Q: A tryptophan sits amid the contact site on this target, a putative restriction endonuclease domain-containing protein from Pseudomonadota.

The target sequence is MPILLEIRERAAVPYHRWSVEEFHRMAQSGLLDESDRVELIDGELVDMAPIGSRHAFLVDRFAECLGSGPSASYMVRVQNPIVLDERSEPQPDIALVKRANYADRHPTPADVLLIVEVSDTTLDYDRDVKLALYARHDIPEVWLCDVKAGELAVFREPIEGQYRRMHQPTNCETVAPLWVPEVWVALTDVLA

The starting minibinder, 64 residues long, is MTKEELLHYMRQFLKVVKQSKKPQMPAFARRLEKMISLYDGGQVDITEEEFQAFYNEVIESASQ

Folding the sequences together gives this model.
Amino acid sequence: MPILLEIRERAAVPYHRWSVEEFHRMAQSGLLDESDRVELIDGELVDMAPIGSRHAFLVDRFAECLGSGPSASYMVRVQNPIVLDERSEPQPDIALVKRANYADRHPTPADVLLIVEVSDTTLDYDRDVKLALYARHDIPEVWLCDVKAGELAVFREPIEGQYRRMHQPTNCETVAPLWVPEVWVALTDVLA
Amino acid sequence: MTKEELLHYMRQFLKVVKQSKKPQMPAFARRLEKMISLYDGGQVDITEEEFQAFYNEVIESASQ
Repeated sequence: MPILLEIRERAAVPYHRWSVEEFHRMAQSGLLDESDRVELIDGELVDMAPIGSRHAFLVDRFAECLGSGPSASYMVRVQNPIVLDERSEPQPDIALVKRANYADRHPTPADVLLIVEVSDTTLDYDRDVKLALYARHDIPEVWLCDVKAGELAVFREPIEGQYRRMHQPTNCETVAPLWVPEVWVALTDVLA
Repeated sequence: MTKEELLHYMRQFLKVVKQSKKPQMPAFARRLEKMISLYDGGQVDITEEEFQAFYNEVIESASQ
């Protein structure tokens, strides 16, 4: 259940929420610079956790594997924003997006083919908040990697704000994104 | 907007202003801290419009 969103709705209390436009003005003015690790989730400014070495290694490994396929139809984005709506601009660890020119806009849900989140200290937040957020916006597939457990969960079929299919491949399996089946990750080489 | 909601928004912005590397931001941070303290303590009433004006002032200054 999306706990934070339900609490806001049930409280029926108006919350002041930052817009993506306000967030962008903070960045464009230099008030926030590129080294600041902040994302916007449902109108809240959220600090991103520091990146540990195992987190960084796994992000690098996923990016390398996902970037090795024929790339005419998609691009790999590493720790770059996507704009989900007027109130949410997360910065996923990896997003596969349709190949397009993003010089003047960030990708939107229609552009996104896969999101990968690598979670060390933020697993509950990534699972309980960000996964629900992605499902609400019809992101077709999310991979959630639990760094501490050494496990991957694959979520598909977003319907009514929830992913209807989940599976956890074993370490001997190879996983490919649904919409980019020619590129894949051999989990024996990534997960310990 | 309730007092608690506006204070939440002001405190989030204070965090942003405090972590900024722009040299003019410490002064803005001190102004915002005072606004929060007086508003939270009931000594002044801060409207959403007054806070929005402060936000715009910070953005304009940061852009220079």

How do the two meet?

A: Every structure and binding outcome here is computed rather than measured. That tryptophan, W18, touches the binder's Y9, Q12 and F13 on helix 1 and Y55 on helix 3. Nearby, the target offers nonpolar M26, L31 and L32, along with acidic E22, E44 and D47.

Q: Each round edits the best design so far, the working design. How does V16->I rate as a change to binding?

A: Most likely neutral, by the prediction. In helix 1, valine rests against the target's L31 and L32. The longer isoleucine also reaches M26, but the extra contact brings no evident benefit, so V16 stays.

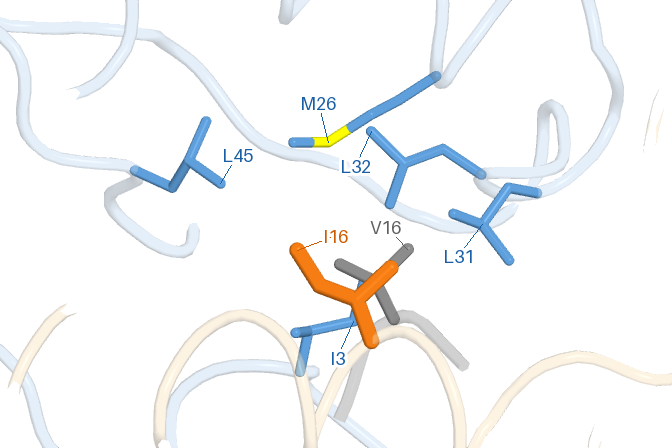
V16->I, with the old side chain gray, the new one orange, and target residues including M26, L31 and L32 blue. Dashes in these pictures mark polar contacts in a single prediction; the text follows the consensus of the predictions, so the two can differ.

Q: Does Y9->W hurt or help binding?

A: Neither, as modelled. Like tyrosine, tryptophan at this helix 1 position lies against the target's H16 and W18, and it adds a hydrogen bond to H16. However, the binder's H8 loses its bond to target E44, and Q12 its bond to the target's L45 backbone, which may cancel the gain. Y9 stays.

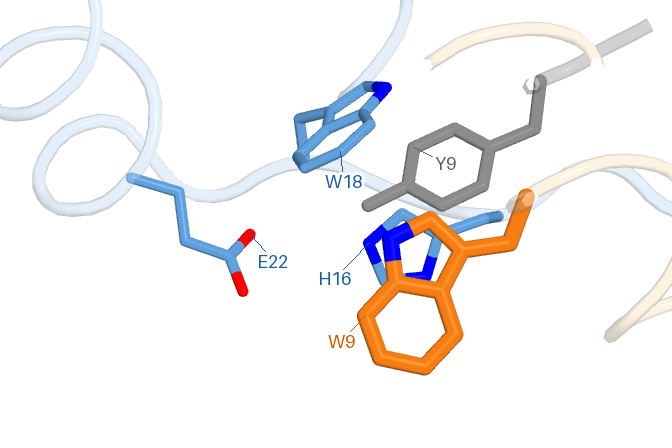
Y9->W beside the target's H16, W18 and E22.

Q: Is K15->R likely to strengthen binding?

A: No, it is predicted to be neutral, and K15 stays. Lysine reaches from helix 1 to form a salt bridge with the target's D47, whereas arginine finds no lasting partner. New contacts from the binder's Y9 to target Y15 and R17 may compensate.

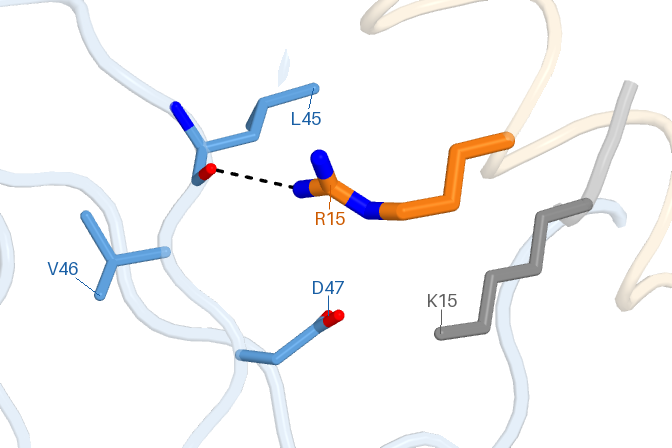
K15->R near the target's L45, V46 and D47.

Q: Would H8->N be preferred over the working design?

A: No, neither is expected to bind better, so H8 remains. The helix 1 histidine hydrogen-bonds to target E44, while asparagine leans on target P14. The binder's Q12 trades its hydrogen bonds for packing against target Y15 and H16, and binder S63 gains a backbone hydrogen bond with target S29. These changes seem to balance.

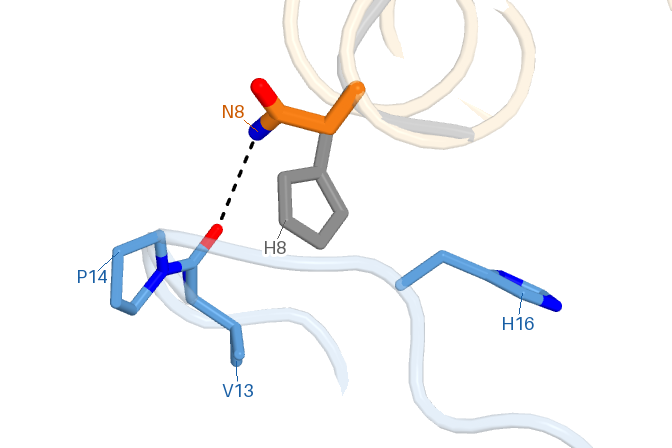
H8->N near the target's V13, P14 and H16, with the old binder laid onto the new pose.

Q: Is binding worse or better with I59->A?

A: Worse, in the prediction. Isoleucine on helix 3 lies across the target's R25 and M26, and alanine is probably too short to cover them. The variant has no reliably modelled placement, so its contacts are unknown. I59 stays.

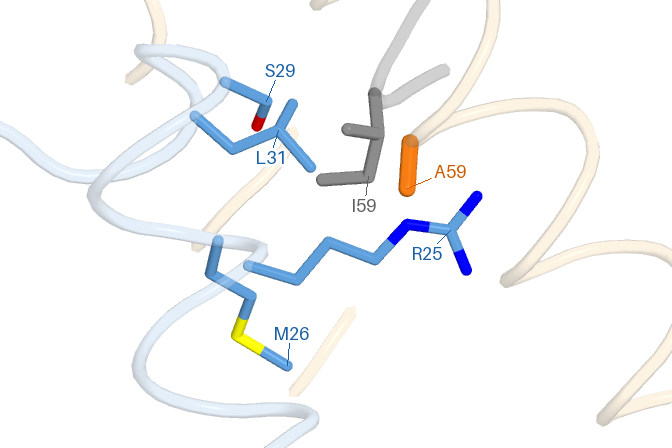
I59->A with the target's R25, M26, S29 and L31.

Q: How does Q12->L rate?

A: Very harmful to predicted binding, so it is dropped. From helix 1, glutamine hydrogen-bonds to the target's W18, E44 and L45 backbone. Leucine has similar bulk but no polar side-chain atoms, a plausible reason for the loss, though the resulting complex is too uncertain to describe.

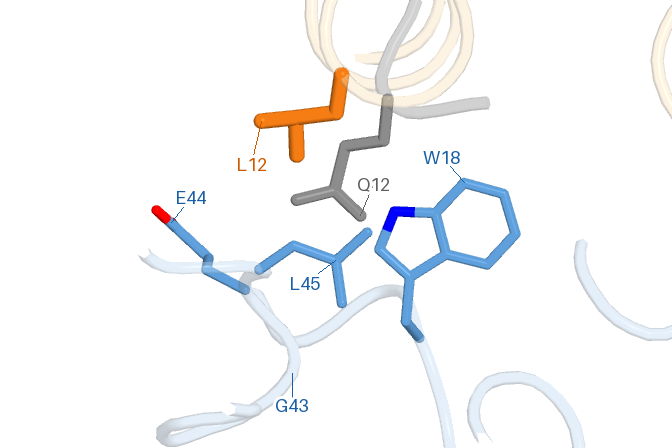
Q12->L with the target's W18, E44 and L45.

Q: Does Q19->R hurt or help?

A: It helps, as computed. Glutamine at this helix 1 position has no persistent contact with the target. Arginine is longer and positively charged, and it forms salt bridges with the target's D36 and D47, which probably explains the gain. R19 enters the working design.

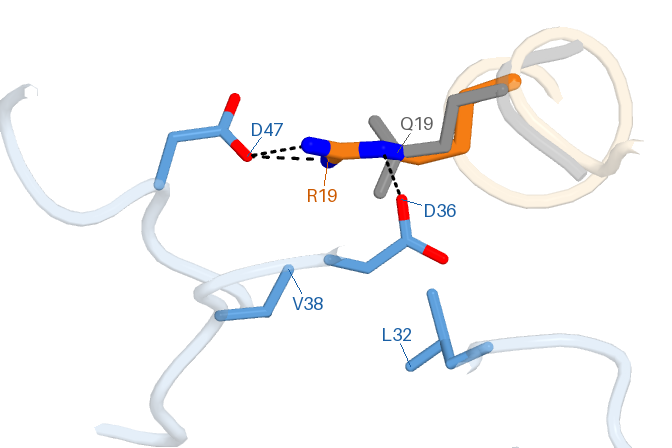
Q19->R with the target's L32, D36, V38 and D47.

Q: Is F13->L likely to strengthen binding?

A: No, it is predicted to weaken it. The phenylalanine ring on helix 1 spans the target's W18, M26 and L31, while leucine reaches only W18, apparently leaving the patch underfilled. Binder Y9 also loses a hydrogen bond to target E22, and binder V16 its contact with target M26. F13 stays.

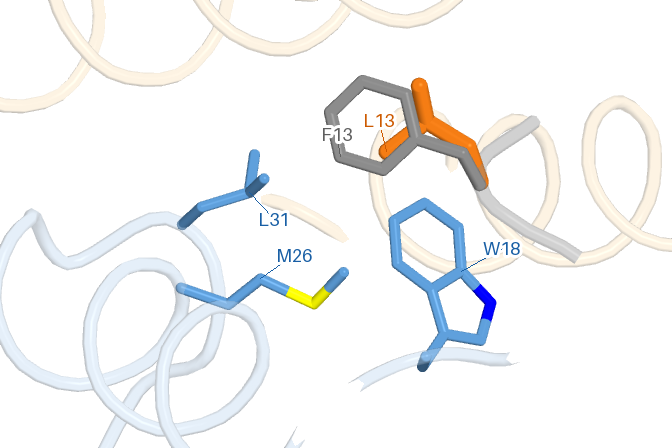
F13->L with the target's W18, M26 and L31.

Q: Would Y9->L be preferred over the working design?

A: No, their modelled binding is about equal, and Y9 stays. Tyrosine now touches the target's R17 and W18 and hydrogen-bonds to E22. Leucine gives up that bond but nestles against H16, R17 and W18, suggesting that an aromatic ring is optional here.

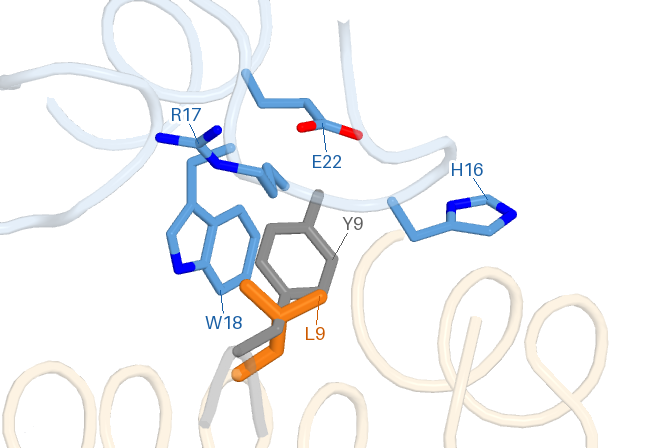
Y9->L with the target's H16, R17, W18 and E22.

Q: Is binding worse or better with V16->K?

A: Worse, as predicted from the structure, so V16 stays. Valine currently touches the target's M26, L31 and L32. Lysine keeps L32 but leaves the others for L45 and a salt bridge with D47, which the binder's K15 also engages. The new charge pairs apparently cannot repay the lost nonpolar packing.

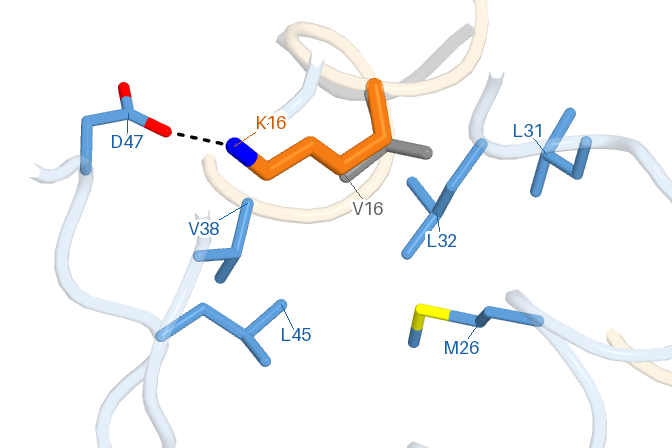
V16->K among the target's M26, L31, L32, L45 and D47.

Q: How does I46->K rate?

A: Most likely beneficial, by the prediction. Neither residue at this binder loop position makes a stable contact with the target. Elsewhere, binder Y9 loses its bond to target E22, and binder V16 its contact with target M26, so the contacts do not explain the gain. K46 joins R19 in the working design.

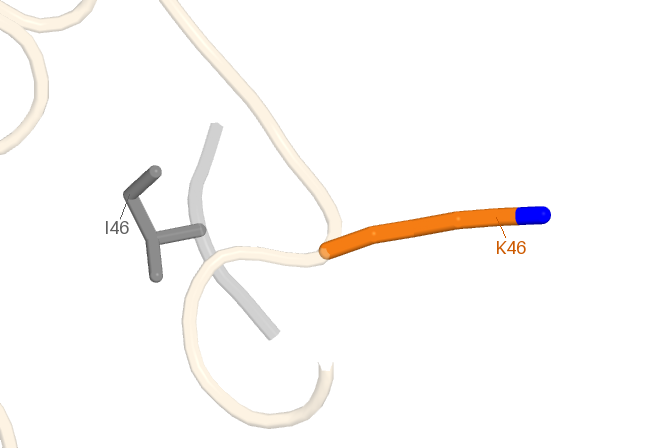
I46->K, with the old binder laid onto the new pose and no target residue close enough to draw.

Q: Does F13->W hurt or help?

A: It hurts predicted binding badly. Tryptophan touches the same target residues as phenylalanine, W18, M26 and L31, and binder Y9 regains its bond to target E22. But target E44 loses its packing with binder H8 and its hydrogen bond with Q12. The larger ring may fit poorly and disturb its neighbours. F13 stays.

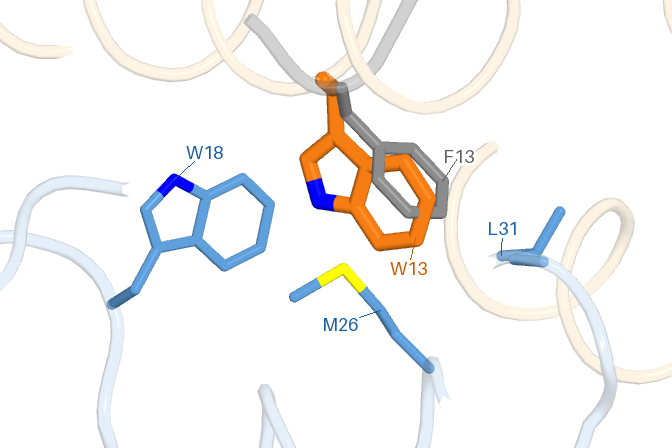
F13->W with the target's W18, M26 and L31.

Q: Is E5->I likely to strengthen binding?

A: No, it is expected to be neutral. Glutamate, early in helix 1, rests against the target's Y15, while isoleucine only grazes the target's H16. This position seems to contribute little either way, and E5 stays.

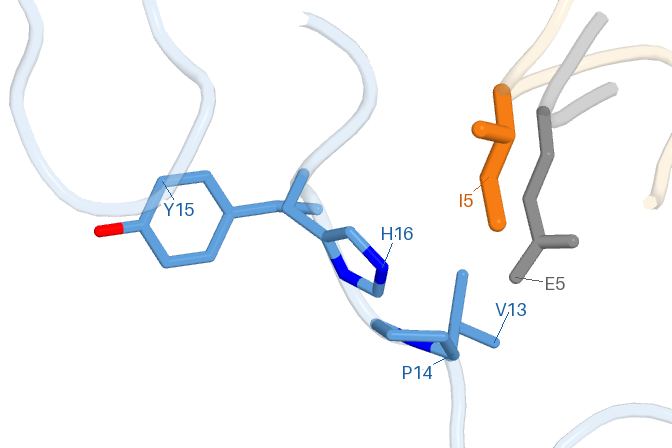
E5->I near the target's P14, Y15 and H16.

Q: Would K15->Y be preferred over the working design?

A: No, neither is predicted to bind better. The binder's K15 has no steady partner at this stage. Tyrosine lies against the target's I3, L4 and D47 and hydrogen-bonds to D47, yet these added contacts bring no clear advantage. K15 stays.

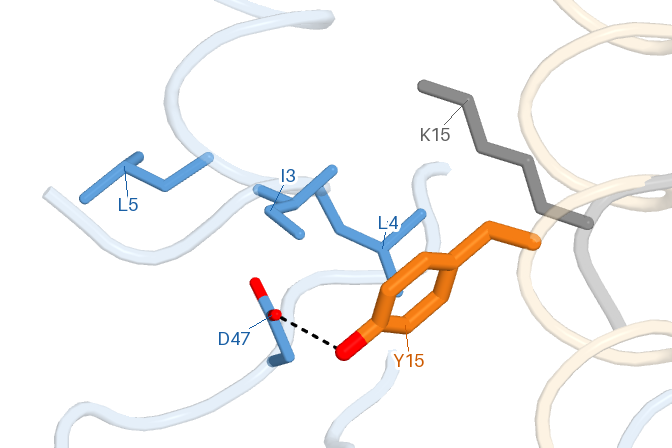
K15->Y with the target's I3, L4, L5 and D47.

Q: Is binding worse or better with I59->Y?

A: Neither; modelled binding is about unchanged, so I59 stays. Tyrosine keeps isoleucine's contacts with target R25 and M26 and adds L31, but the binder shifts. Its H8 leaves target E44 for the H16 backbone, and its Q12 loses the bond to target W18. Meanwhile its Y9 bonds to target E22 and its V16 reaches target M26. Gains and losses appear to offset.

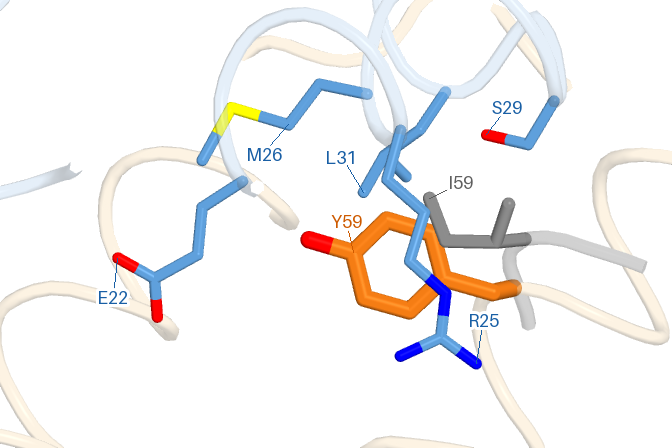
I59->Y with the target's R25, M26, S29 and L31.

Q: How does Q12->I rate?

A: Harmful, most likely, as computed. Glutamine's hydrogen bonds to the target's W18, E44 and L45 backbone give way to faint contacts with L4, W18 and L45. Together with the leucine result, this suggests that the spot needs a polar group. Q12 stays.

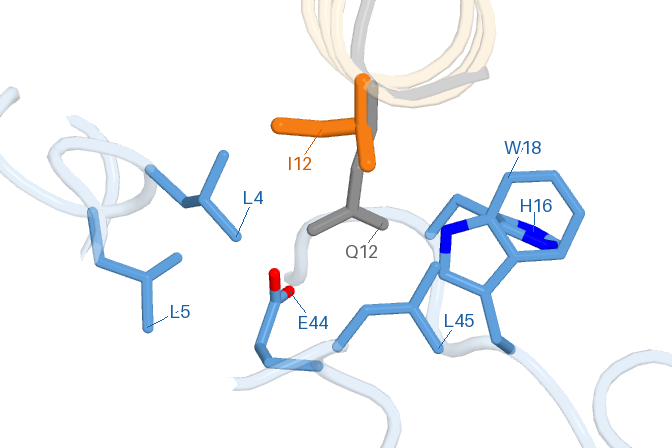
Q12->I with the target's L4, W18, E44 and L45.

Q: Does F13->M hurt or help?

A: It hurts, in the prediction. Like leucine, methionine keeps the target's W18 but loses M26 and L31. Since the bulkier tryptophan also fares poorly, phenylalanine's size and flat shape seem to matter beyond its being nonpolar. F13 stays.

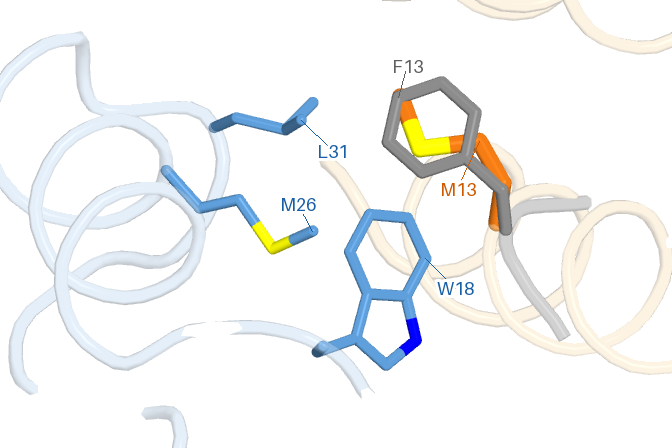
F13->M with the target's W18, M26 and L31.

Q: Is Y9->K likely to strengthen binding?

A: Yes, it is predicted to. In the working design, tyrosine lies against the target's H16 and W18. Lysine runs along R17 and W18, hydrogen-bonds to the R17 backbone and forms a salt bridge with E22, although binder K21 loses its bridge to target D33. Lysine's carbon chain probably supplies the packing, while its tip adds a charge that tyrosine, tryptophan and leucine lack. K9 is kept.

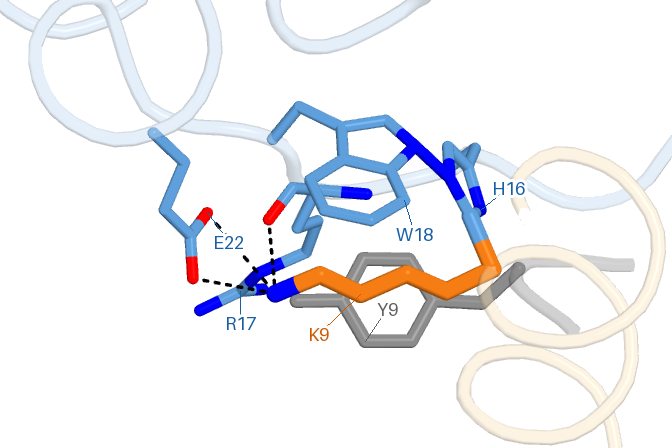
Y9->K with the target's H16, R17, W18 and E22.

Q: Which design comes out best overall?

A: The one carrying Y9->K, Q19->R and I46->K. It is predicted to bind far better than the start, with a confidently modelled interface.

Its sequence is MTKEELLHKMRQFLKVVKRSKKPQMPAFARRLEKMISLYDGGQVDKTEEEFQAFYNEVIESASQ

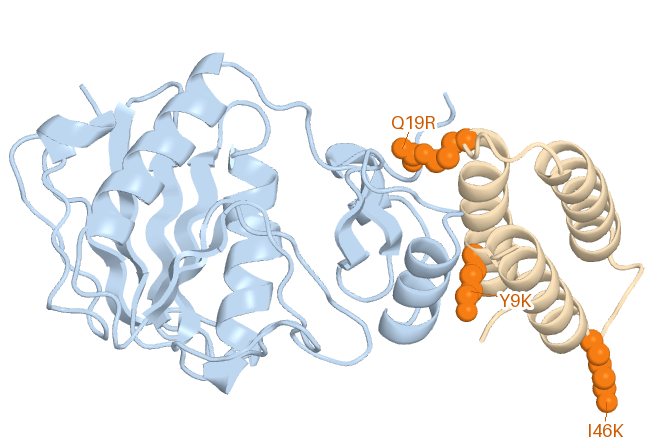
The whole final complex, with the target pale blue, the binder pale orange, and the side chains from Y9->K, Q19->R and I46->K as orange spheres.

Q: What does this target want from a binder?

A: The predictions favor a closely fitted nonpolar centre over the target's W18, M26, L31 and L32. On binder helix 1, that means phenylalanine at 13 and valine or isoleucine at 16. Helix 3 adds Y55, V58 and A62, none of them varied here, and a substantial side chain at 59, where isoleucine and tyrosine both serve.

Around that centre, they favor glutamine at binder position 12, hydrogen-bonding to target W18 and the L45 backbone, and long positive side chains that reach acidic partners: K9 for target E22, and R19 for target D36 and D47. Lysine at binder position 46 is favored too, for no reason the contacts show. Positions 5, 8 and 15 tolerate the edits tried.

The predictions argue against a nonpolar replacement at 12, a slimmer or bulkier side chain at 13, lysine at 16 and trimming 59 to alanine.